Scientist: The target is an SDR family oxidoreductase from the Terrabacteria group, and the binder is a 92-residue minibinder.
Target sequence: MRRQWACELGPHGVRVVTLRTGGIPESMPDVTETAPFRQQMTDATLLGRPATLADVGRVAAFVVSDHARTLTSTQVNISCGALVD
Starting binder sequence: SGKERFIINIEIYEPKKQAKKAKKILKAEAKDLKKLPKDKKAIKSAKVSVKPADDGDPNFVDVNLHFDVEVDKDSPEAKKLRKILEKLLAGQ

This is the structural model for those sequences.
């Protein structure tokens, strides 16, 4: 009983997932001063497009769902290839 | 016993020059999540931090959103939470 509660309340009982998004140009002001950074972020992707805030939201919703119950203690790269693991 | 707890981190790669503004905006959004009705208060805490970029580029930082989430599995509240996360992270 107590060992079961310690496991359920400890790190093993809590899923921990990190989503690494890379750059998200959408989150920056759309002005001349940020354009080089926004373009640099887009150019860094392998898919030719950066993640949007909506993309991050959809993946976050999946991760907290029971469909992703095996994901824990890991970093998930959702940067469209901008970040290299 | 029917509740699940999750810690989800969203780590965003940001230009250092923009990090202060980004942190401020993200803290405001995290604060708004705590104002949700009790049946939507599955997000127990939301924190924002900034650290040097993992790739070592001195012009960039990693901004981390940390969410501590607790929901009843398979409840209508769990389904509502997923939709709320999609909308809030989409910049609603």
């Amino acid at each position: 009983m107590r060992r079961q509660w310690a496991c359920e309340l400890g790190p093993h009982g809590v899923r921990v997932v990190t989503l690494r998004t890379g750059g998200i140009p959408e989150s920056m002001p759309d002005v001349t001063e940020t354009a080089p950074f926004r373009q640099q972020m887009t150019d860094a992707t392998l898919l030719g497009r950066p993640a949007t805030l909506a993309d991050v939201g959809r993946v976050a919703a999946f991760v907290v769902s029971d469909h992703a119950r095996t994901l824990t203690s890991t970093q998930v790269n959702i940067s469209c290839g901008a970040l290299v693991d | 016993s029917g509740k699940e707890r999750f810690i989800i981190n969203i780590e965003i790669y940001e230009p250092k020059k923009q990090a202060k503004k980004a942190k401020k905006i993200l803290k405001a959004e995290a604060k708004d999540l705590k104002k949700l009705p009790k049946d939507k208060k599955a997000i127990k805490s939301a924190k924002v931090s900034v650290k040097p970029a993992d790739d070592g580029d001195p012009n960039f930082v990693d901004v981390n959103l940390h969410f501590d989430v607790e929901v009843d599995k398979d409840s209508p509240e769990a389904k509502k939470l997923r939709k709320i996360l999609e909308k809030l992270l989409a910049g609603q």
Every structure and every binding outcome we discuss is computed from modelled target-binder complexes, not measured. The first design makes one change, p.Phe6Ile, in the binder's first strand. How does it compare with the starting binder?

Colleague: It is predicted to improve binding. Phe6 packs on the target's Arg15 and Val64, and Ile6 keeps both contacts. What is new is next door: the binder's Glu4 now packs on Arg15 and forms a salt bridge with it. Perhaps the smaller side chain leaves Glu4 more room to reach that arginine. The change is kept, so the binder with Ile6 becomes the reference.

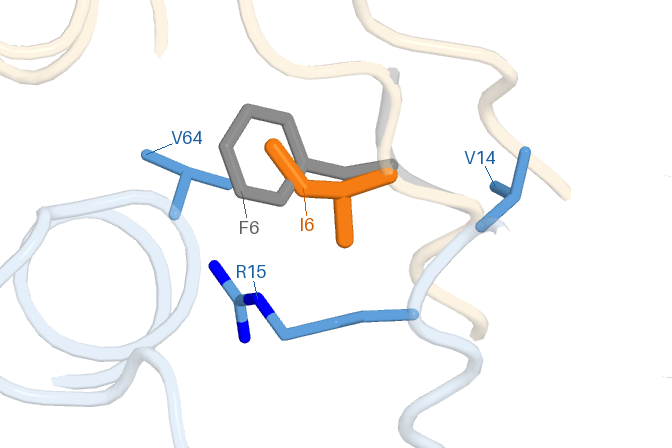
Close-up of p.Phe6Ile with the target's Val14, Arg15 and Val64; the old side chain is gray, the new one orange and the target's residues blue. Here and below, any dashes link polar atoms that lie close in one sampled model; the text counts only contacts that most of the models share.

Scientist: Next is p.Glu11Gly, further along the same strand. What happens when that side chain is removed?

Colleague: The calculation disfavors it. Glu11 does two jobs: its backbone hydrogen-bonds with the target's Leu19 and Thr21, and its side chain makes a salt bridge with the target's Arg20. Gly11 keeps the backbone bonds and loses the salt bridge. Glycine has no side chain to offer Arg20, which probably accounts for the loss. The reference keeps Glu11.

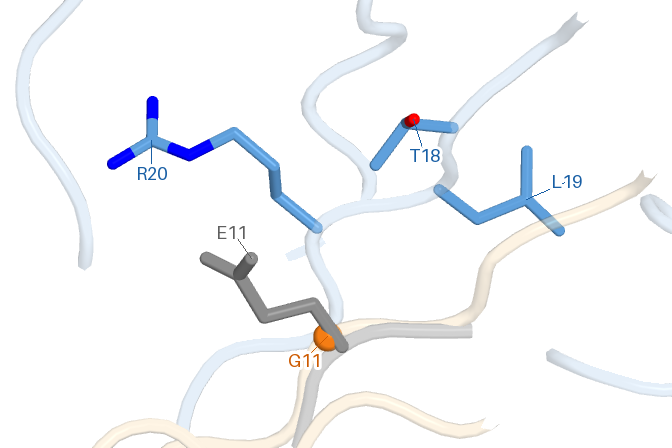
Close-up of p.Glu11Gly with the target's Thr18, Leu19 and Arg20.

Scientist: The next design pairs p.Tyr13Pro, near the end of strand 1, with p.Ile25Leu in the first helix. Do they help?

Colleague: Together they are predicted to impair binding. Tyr13 bonds backbone to backbone with the target's Gly22 and packs on Gly22 and Gly23; Pro13 only packs on Gly22. Residue 25 has no steady target contact before or after. Proline is poorly suited to backbone hydrogen bonding, so it is the likelier culprit, but this design alone can't separate the two. Neither change is kept.

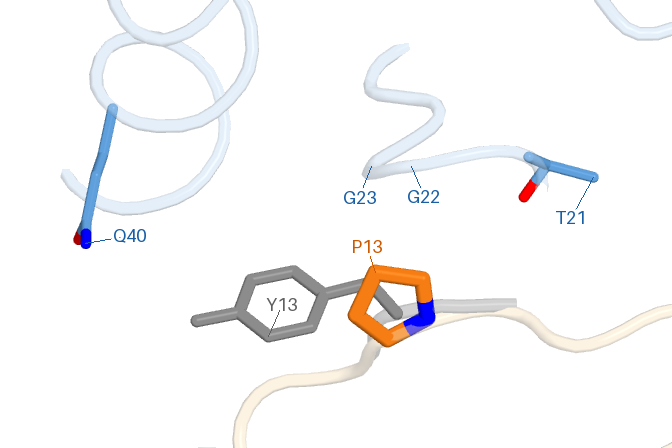
Close-up of p.Tyr13Pro with the target's Thr21, Gly22, Gly23 and Gln40.

Scientist: Now three changes at once: p.Gly2Pro in the loop before strand 1, p.Glu11Arg, and p.Leu89Phe in the second helix. Arg11 would sit near the target's Arg20. Is that a problem?

Colleague: Not by this prediction: computed affinity is higher, and all three changes go into the new reference. Arg11 does give up the salt bridge and place like charge near Arg20. It also packs on the target's Thr18 and keeps the backbone bonds to Leu19 and Thr21. Phe89 still packs on the target's Leu53 but no longer on Val56, while residue 2 touches nothing on the target. Arginine's long side chain may make up for the repulsion by covering Thr18, though the gain belongs to the trio and can't be assigned to any one member.

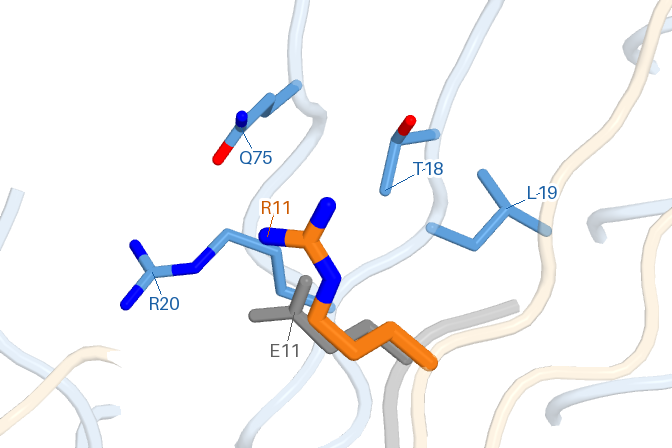
Close-up of p.Glu11Arg with the target's Thr18, Leu19, Arg20 and Gln75.

Scientist: What if residue 11 goes back, as p.Arg11Glu, along with p.Lys73Arg in a loop and p.Leu85Glu in helix 2?

Colleague: That combination is expected to hurt. Glu11 keeps its backbone bonds but doesn't recover the salt bridge with Arg20. Lys73 has a salt bridge with the target's Asp66, whereas Arg73 merely grazes it. Leu85 packs on the target's Ala60, Ala61 and Val64, and Glu85 turns to His67 instead. The whole binder also shifts on the target. A charged side chain is a poor replacement for leucine in a nonpolar patch, which may be part of the cause, but three changes share the blame. The reference stands.

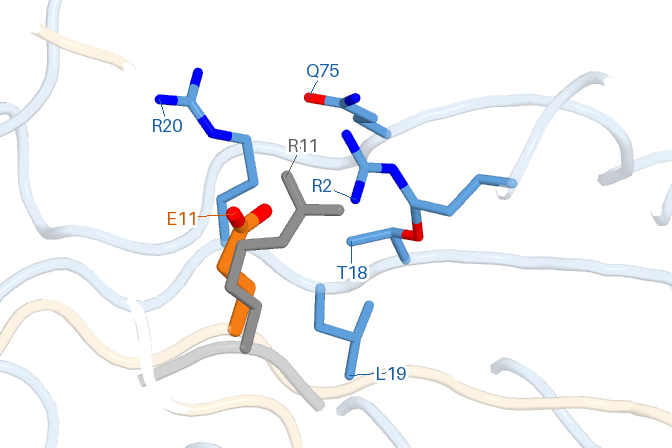
Close-up of p.Arg11Glu with the target's Arg2, Thr18, Leu19, Arg20 and Gln75.

Scientist: Then p.Ile12Thr in strand 1, together with p.Lys73Asp. What does the model say?

Colleague: This pair is computed to be strongly unfavorable. Ile12 packs on the target's Ile24, while Thr12 makes only fleeting contact with Ser27, Met28 and Met41. Asp73 still lies against the target's Asp66, but without the salt bridge. The pose moves again, and the binder's Ile10 loses Val56. Swapping lysine for an acid beside another acid plausibly costs something, though the share of each change is unknown. Both are dropped.

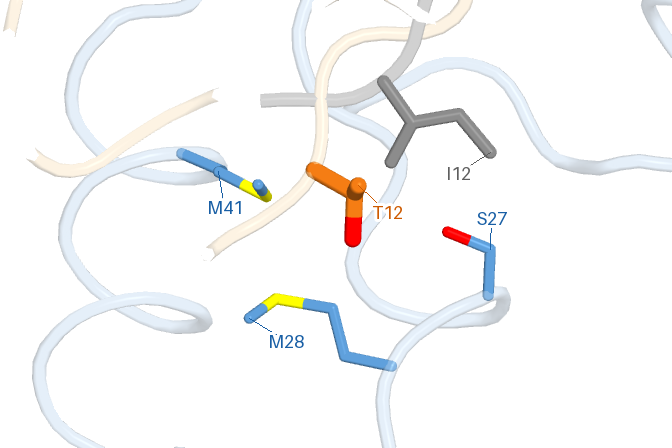
Close-up of p.Ile12Thr with the target's Ser27, Met28 and Met41, the old binder laid onto the new pose.

Scientist: Here is p.Tyr13Pro again, this time alone and on the current reference. Does it behave differently without its partner?

Colleague: Predicted affinity is much lower. In the reference, Tyr13 packs on the target's Gly22 and shares a backbone hydrogen bond with it. The model can't place the proline variant reliably, so there are no new contacts to compare. With no second change involved, the result supports the earlier suspicion that proline disrupts the backbone pairing here. Tyr13 stays.

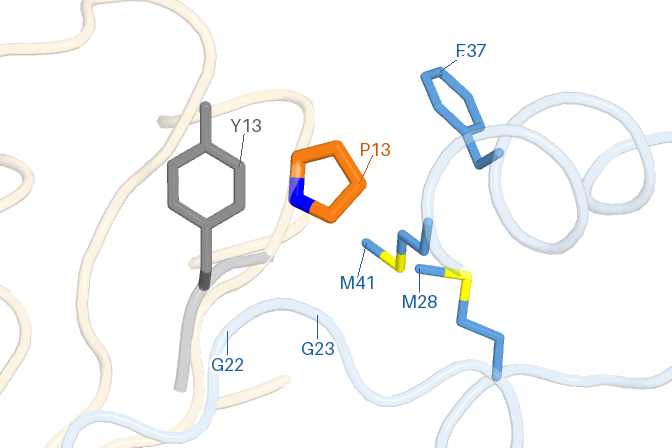
Close-up of p.Tyr13Pro with the target's Gly22, Gly23, Met28, Phe37 and Met41, the variant laid onto the earlier design's pose.

Scientist: Next, two neighbors in strand 1 change together: p.Arg5Val and p.Ile6Glu.

Colleague: The calculation disfavors this design by a wide margin. Arg5 packs on the target's Val14 and pairs through its backbone with Arg15; Ile6 packs on Arg15 and Val64. The variant's placement is too uncertain to read. One possible reason is that Glu6 puts a charge where Ile6 meets Val64, but the effect of losing Arg5 isn't isolated. The reference is unchanged.

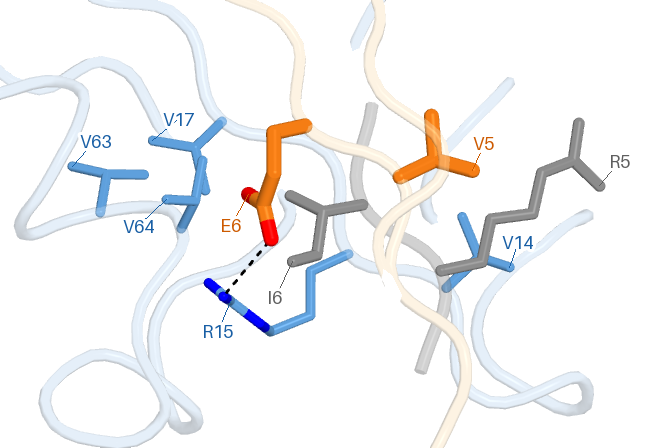
Close-up of p.Arg5Val and p.Ile6Glu with the target's Val14, Arg15, Val17, Val63 and Val64.

Scientist: What about restoring the original aromatic with p.Ile6Phe, plus p.Gln18Glu in helix 1?

Colleague: Binding is predicted to be impaired. Phe6 touches the same target residues as Ile6, Arg15 and Val64, but Glu4's salt bridge with Arg15 disappears. That mirrors the first design, where the bridge arrives with isoleucine, and again hints that the bulkier ring crowds Glu4. Residue 18 lies only at the fringe of the target's Pro29 and Thr34 either way, though its change can't be ruled out as a contributor. Ile6 and Gln18 remain.

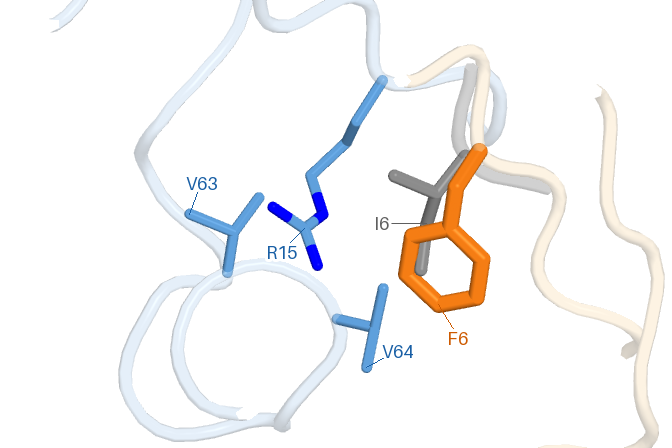
Close-up of p.Ile6Phe with the target's Arg15, Val63 and Val64.

Scientist: Another triple: p.Ile12Arg and p.Glu14Asp in strand 1, with p.Leu85Arg in helix 2.

Colleague: It is expected to hurt badly. Ile12 packs on the target's Ile24, Glu14 hydrogen-bonds to Ser27, and Leu85 covers Ala60, Ala61 and Val64. None of these can be followed into the variant, whose modelled position is unreliable. Two nonpolar contacts are replaced by positive charge, a likely burden, but the three effects can't be separated. None is kept.

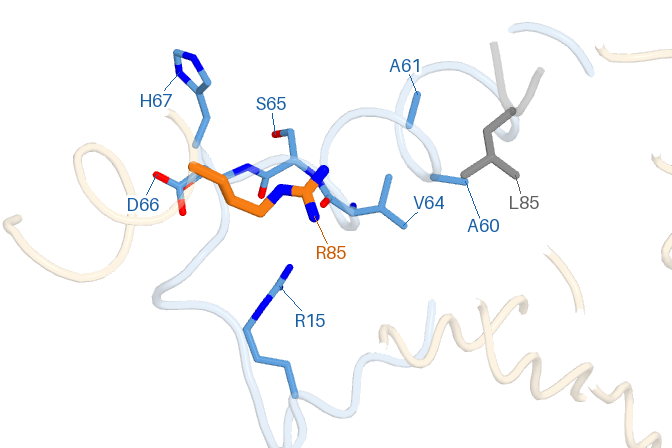
Close-up of p.Leu85Arg with the target's Arg15, Ala60, Ala61, Val64, Ser65, Asp66 and His67, the variant laid onto the earlier design's pose.

Scientist: Now p.Ile25Leu by itself. It came up earlier beside the proline.

Colleague: It is predicted to be neutral, with binding about the same. Both side chains only brush the target's Ser27. Nearby, the binder's Gln18 gains Met28 while Lys21 loses Pro29. Isoleucine and leucine are alike in size and greasiness, which fits so small an effect. With no gain to carry forward, the reference keeps Ile25.

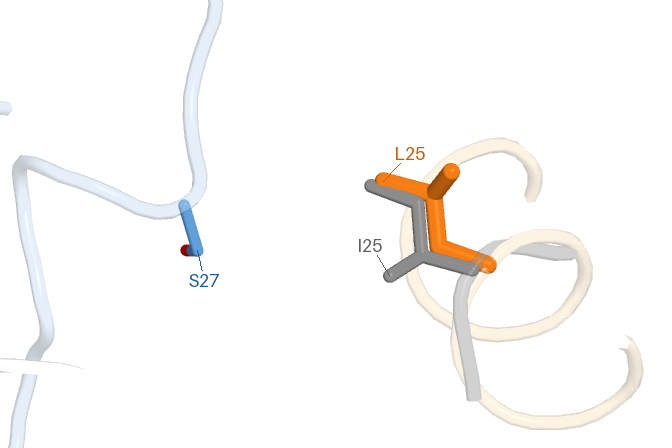
Close-up of p.Ile25Leu with the target's Ser27.

Scientist: And p.Pro2Val, in the loop before strand 1?

Colleague: This one is computed to be unfavorable. Neither residue makes steady contact with the target. Elsewhere, Glu4 comes to pack on the target's Arg15, and Lys21 loses Pro29. Those mixed shifts don't explain the result, so the cause stays open. Pro2 is retained.

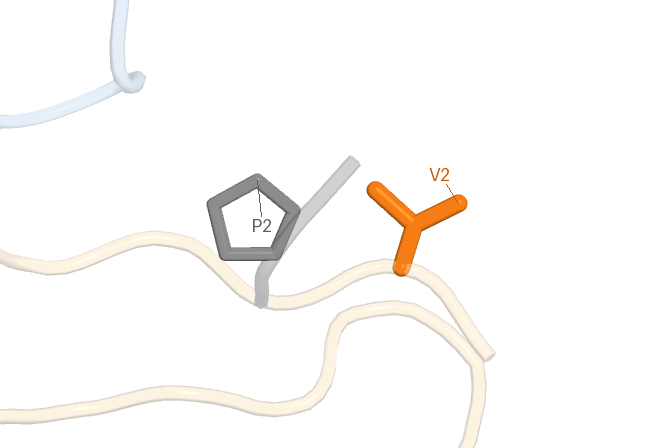
Close-up of p.Pro2Val, the old binder laid onto the new pose, with no target residue close enough to be drawn.

Scientist: Moving to helix 2, what does p.Arg82Met do?

Colleague: Predicted affinity is lower. Arg82 packs on the target's Ser65, and Met82 has no steady contact at all. Leu85, on the same helix, also loses Ala60 and Ala61. Methionine has neither the charge nor the hydrogen-bonding groups of arginine, so it may suit a polar serine less well. Arg82 stays in the reference.

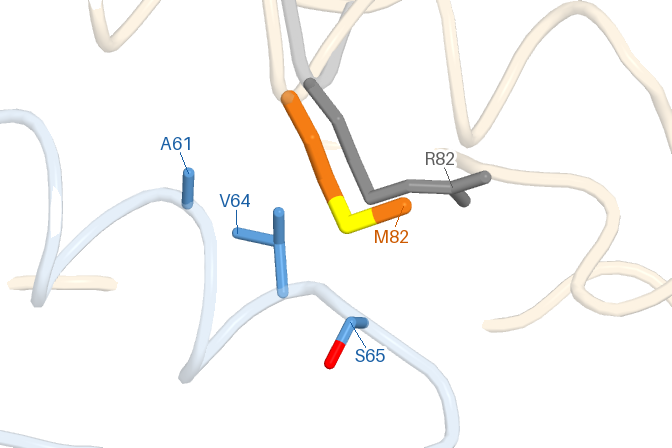
Close-up of p.Arg82Met with the target's Ala61, Val64 and Ser65.

Scientist: Next, p.Ile8Ser in the middle of strand 1, with p.Gln18Leu in helix 1.

Colleague: The pair is predicted to impair binding severely. Ile8 packs on the target's Val63 and Val64, while Gln18 sits at the edge near Pro29 and Thr34. No trustworthy placement emerges for the variant. Serine is small and polar, probably a weak partner for two valines, though the Gln18 change isn't tested separately. Both are rejected.

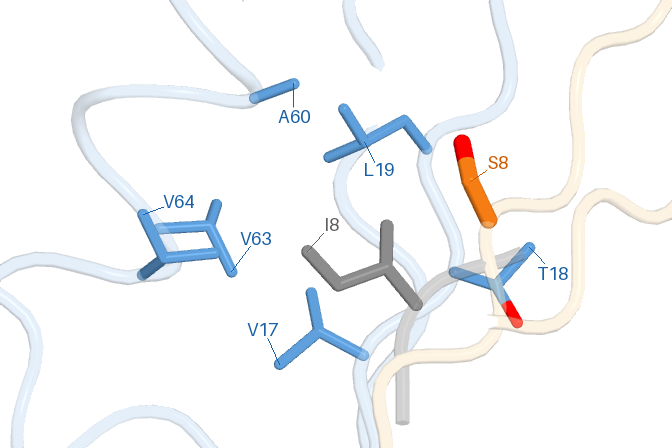
Close-up of p.Ile8Ser with the target's Val17, Thr18, Leu19, Ala60, Val63 and Val64, the variant laid onto the earlier design's pose.

Scientist: Three more together: p.Ile6Asp, p.Lys21Phe in helix 1, and p.Lys73Asn.

Colleague: By the calculation, this is heavily disfavored. It gives up Ile6 against the target's Arg15 and Val64, Lys21 against Pro29, and Lys73's salt bridge with Asp66. What replaces them is unclear, because the modelled pose isn't dependable. Asp6, like Glu6 before it, brings charge to a spot beside a valine, a plausible problem, but the blame is shared three ways. The reference holds.

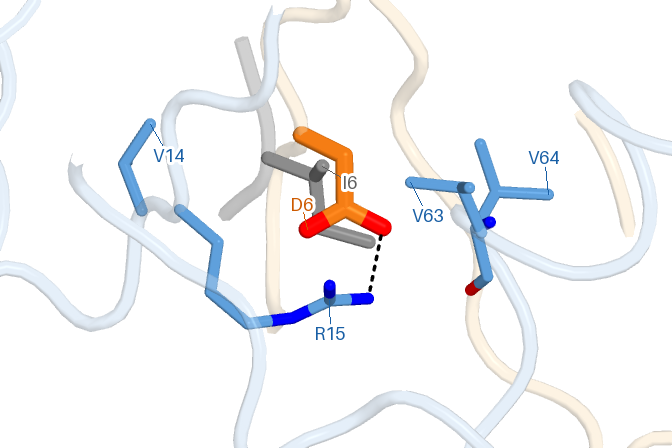
Close-up of p.Ile6Asp with the target's Val14, Arg15, Val63 and Val64.

Scientist: Then p.Ile7Pro and p.Ile10Val in strand 1, plus p.Glu86Asp in helix 2.

Colleague: Expect a large loss, according to the model. Ile7 packs on the target's Val14 and Val16, and its backbone pairs with Arg15 and Val17. Ile10 packs on Val56, and Glu86 on Ala61. Again the variant can't be positioned with confidence. Proline's limited backbone hydrogen bonding is the most obvious concern, but the two milder changes come with it. All three are discarded.

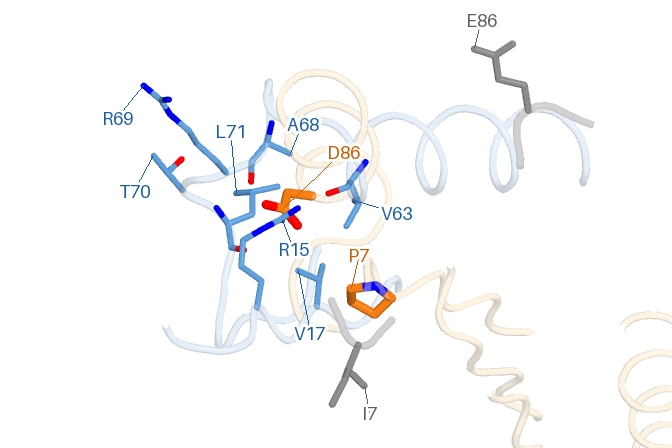
Close-up of p.Ile7Pro and p.Glu86Asp with the target's Arg15, Val17, Val63, Ala68, Arg69, Thr70 and Leu71, the variant laid onto the earlier design's pose.

Scientist: What about p.Ile12Met with p.Leu85Pro?

Colleague: They are predicted to impair binding. Met12 packs on the target's Thr21 instead of Ile24, and Pro85 packs on Leu53, Val56 and Gly57 instead of Ala60, Ala61 and Val64. The binder shifts, gaining some contacts through Ile6 and Ile8 but losing Tyr13's backbone bond to Gly22 and Pro15's packing on Phe37. Proline tends to disturb helices, which may contribute to the shift, though Met12 could too. Ile12 and Leu85 stay.

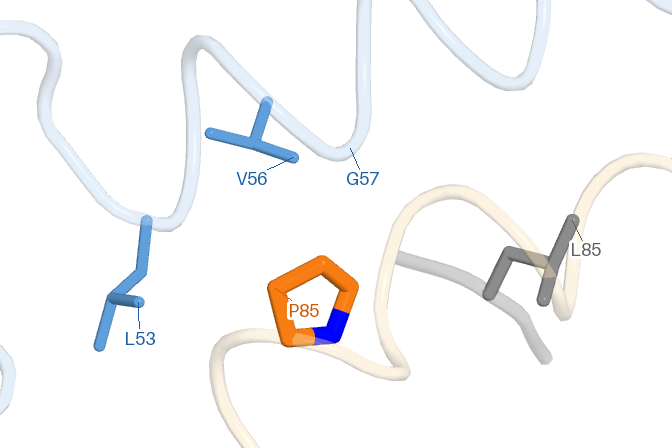
Close-up of p.Leu85Pro with the target's Leu53, Val56 and Gly57, the old binder laid onto the new pose.

Scientist: Now p.Glu29Arg in helix 1 and p.Lys73Leu in the loop. The second gives up the salt bridge with Asp66. Does that matter?

Colleague: The pair is favored by the calculation even so, and both changes are kept. Leu73 trades Asp66 for the target's Val64 and Ser65. Arg82 gains packing on Ala61 and a side-chain hydrogen bond to the backbone of Val64, while Glu86 gains Arg58. Leucine is a natural match for a valine, which may outweigh the lost charge pair. Arg29 touches nothing on the target, so its share is unknown.

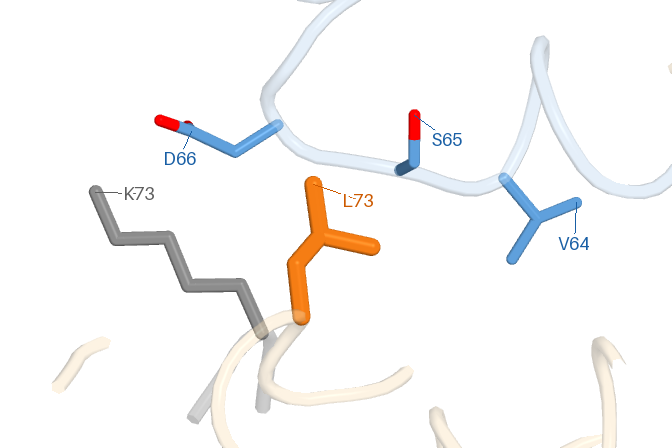
Close-up of p.Lys73Leu with the target's Val64, Ser65 and Asp66.

Scientist: So which design finishes on top?

Colleague: This last one, predicted to bind far better than the starting binder. It carries p.Gly2Pro, p.Phe6Ile, p.Glu11Arg, p.Glu29Arg, p.Lys73Leu and p.Leu89Phe.
Final binder sequence: SPKERIIINIRIYEPKKQAKKAKKILKARAKDLKKLPKDKKAIKSAKVSVKPADDGDPNFVDVNLHFDVEVDLDSPEAKKLRKILEKLFAGQ

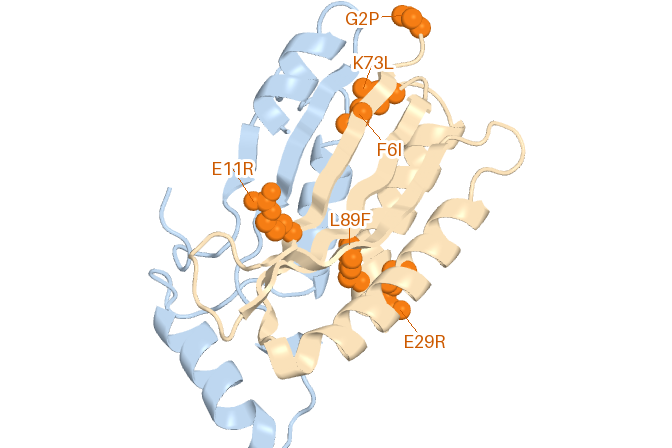
The whole final complex, with the target pale blue, the binder pale orange and the side chains that differ from the start shown as orange spheres.

Scientist: What does this target want from a binder?

Colleague: Above all, the predictions favor an intact first strand. Its backbone pairs with the target from Arg15 to Gly22, through binder residues 5, 7, 9, 11 and 13. Proline is best avoided there: at 13 it is disfavored even alone, and at 7 it appears in a failing triple.

Along that strand, nonpolar side chains suit positions 6, 8, 10 and 12, which meet Arg15 and Val64, Val63, Val56 and Ile24. At 6, isoleucine is favored over phenylalanine, and both acids fall in poor combinations. Polar or charged replacements at 8 and 12 also do badly, as does methionine at 12, but always with other changes present. Position 11 seems to need a side chain that does some work: glycine is disfavored, and arginine arrives in a favorable trio despite sitting near Arg20.

The second helix supplies the other half. Leucine at 85 covers Ala61 and Val64, and glutamate, arginine and proline there all belong to disfavored designs. Arginine at 82 is preferred to methionine. Phenylalanine at 89 packs on Leu53 and Val56, though its own benefit isn't isolated.

In the loop, leucine at 73 looks promising beside Val64 and Ser65, while arginine, aspartate and asparagine appear only in losing combinations.

Not everything is explained by contact. Proline is favored over valine at position 2 without touching the target, and isoleucine and leucine are interchangeable at 25.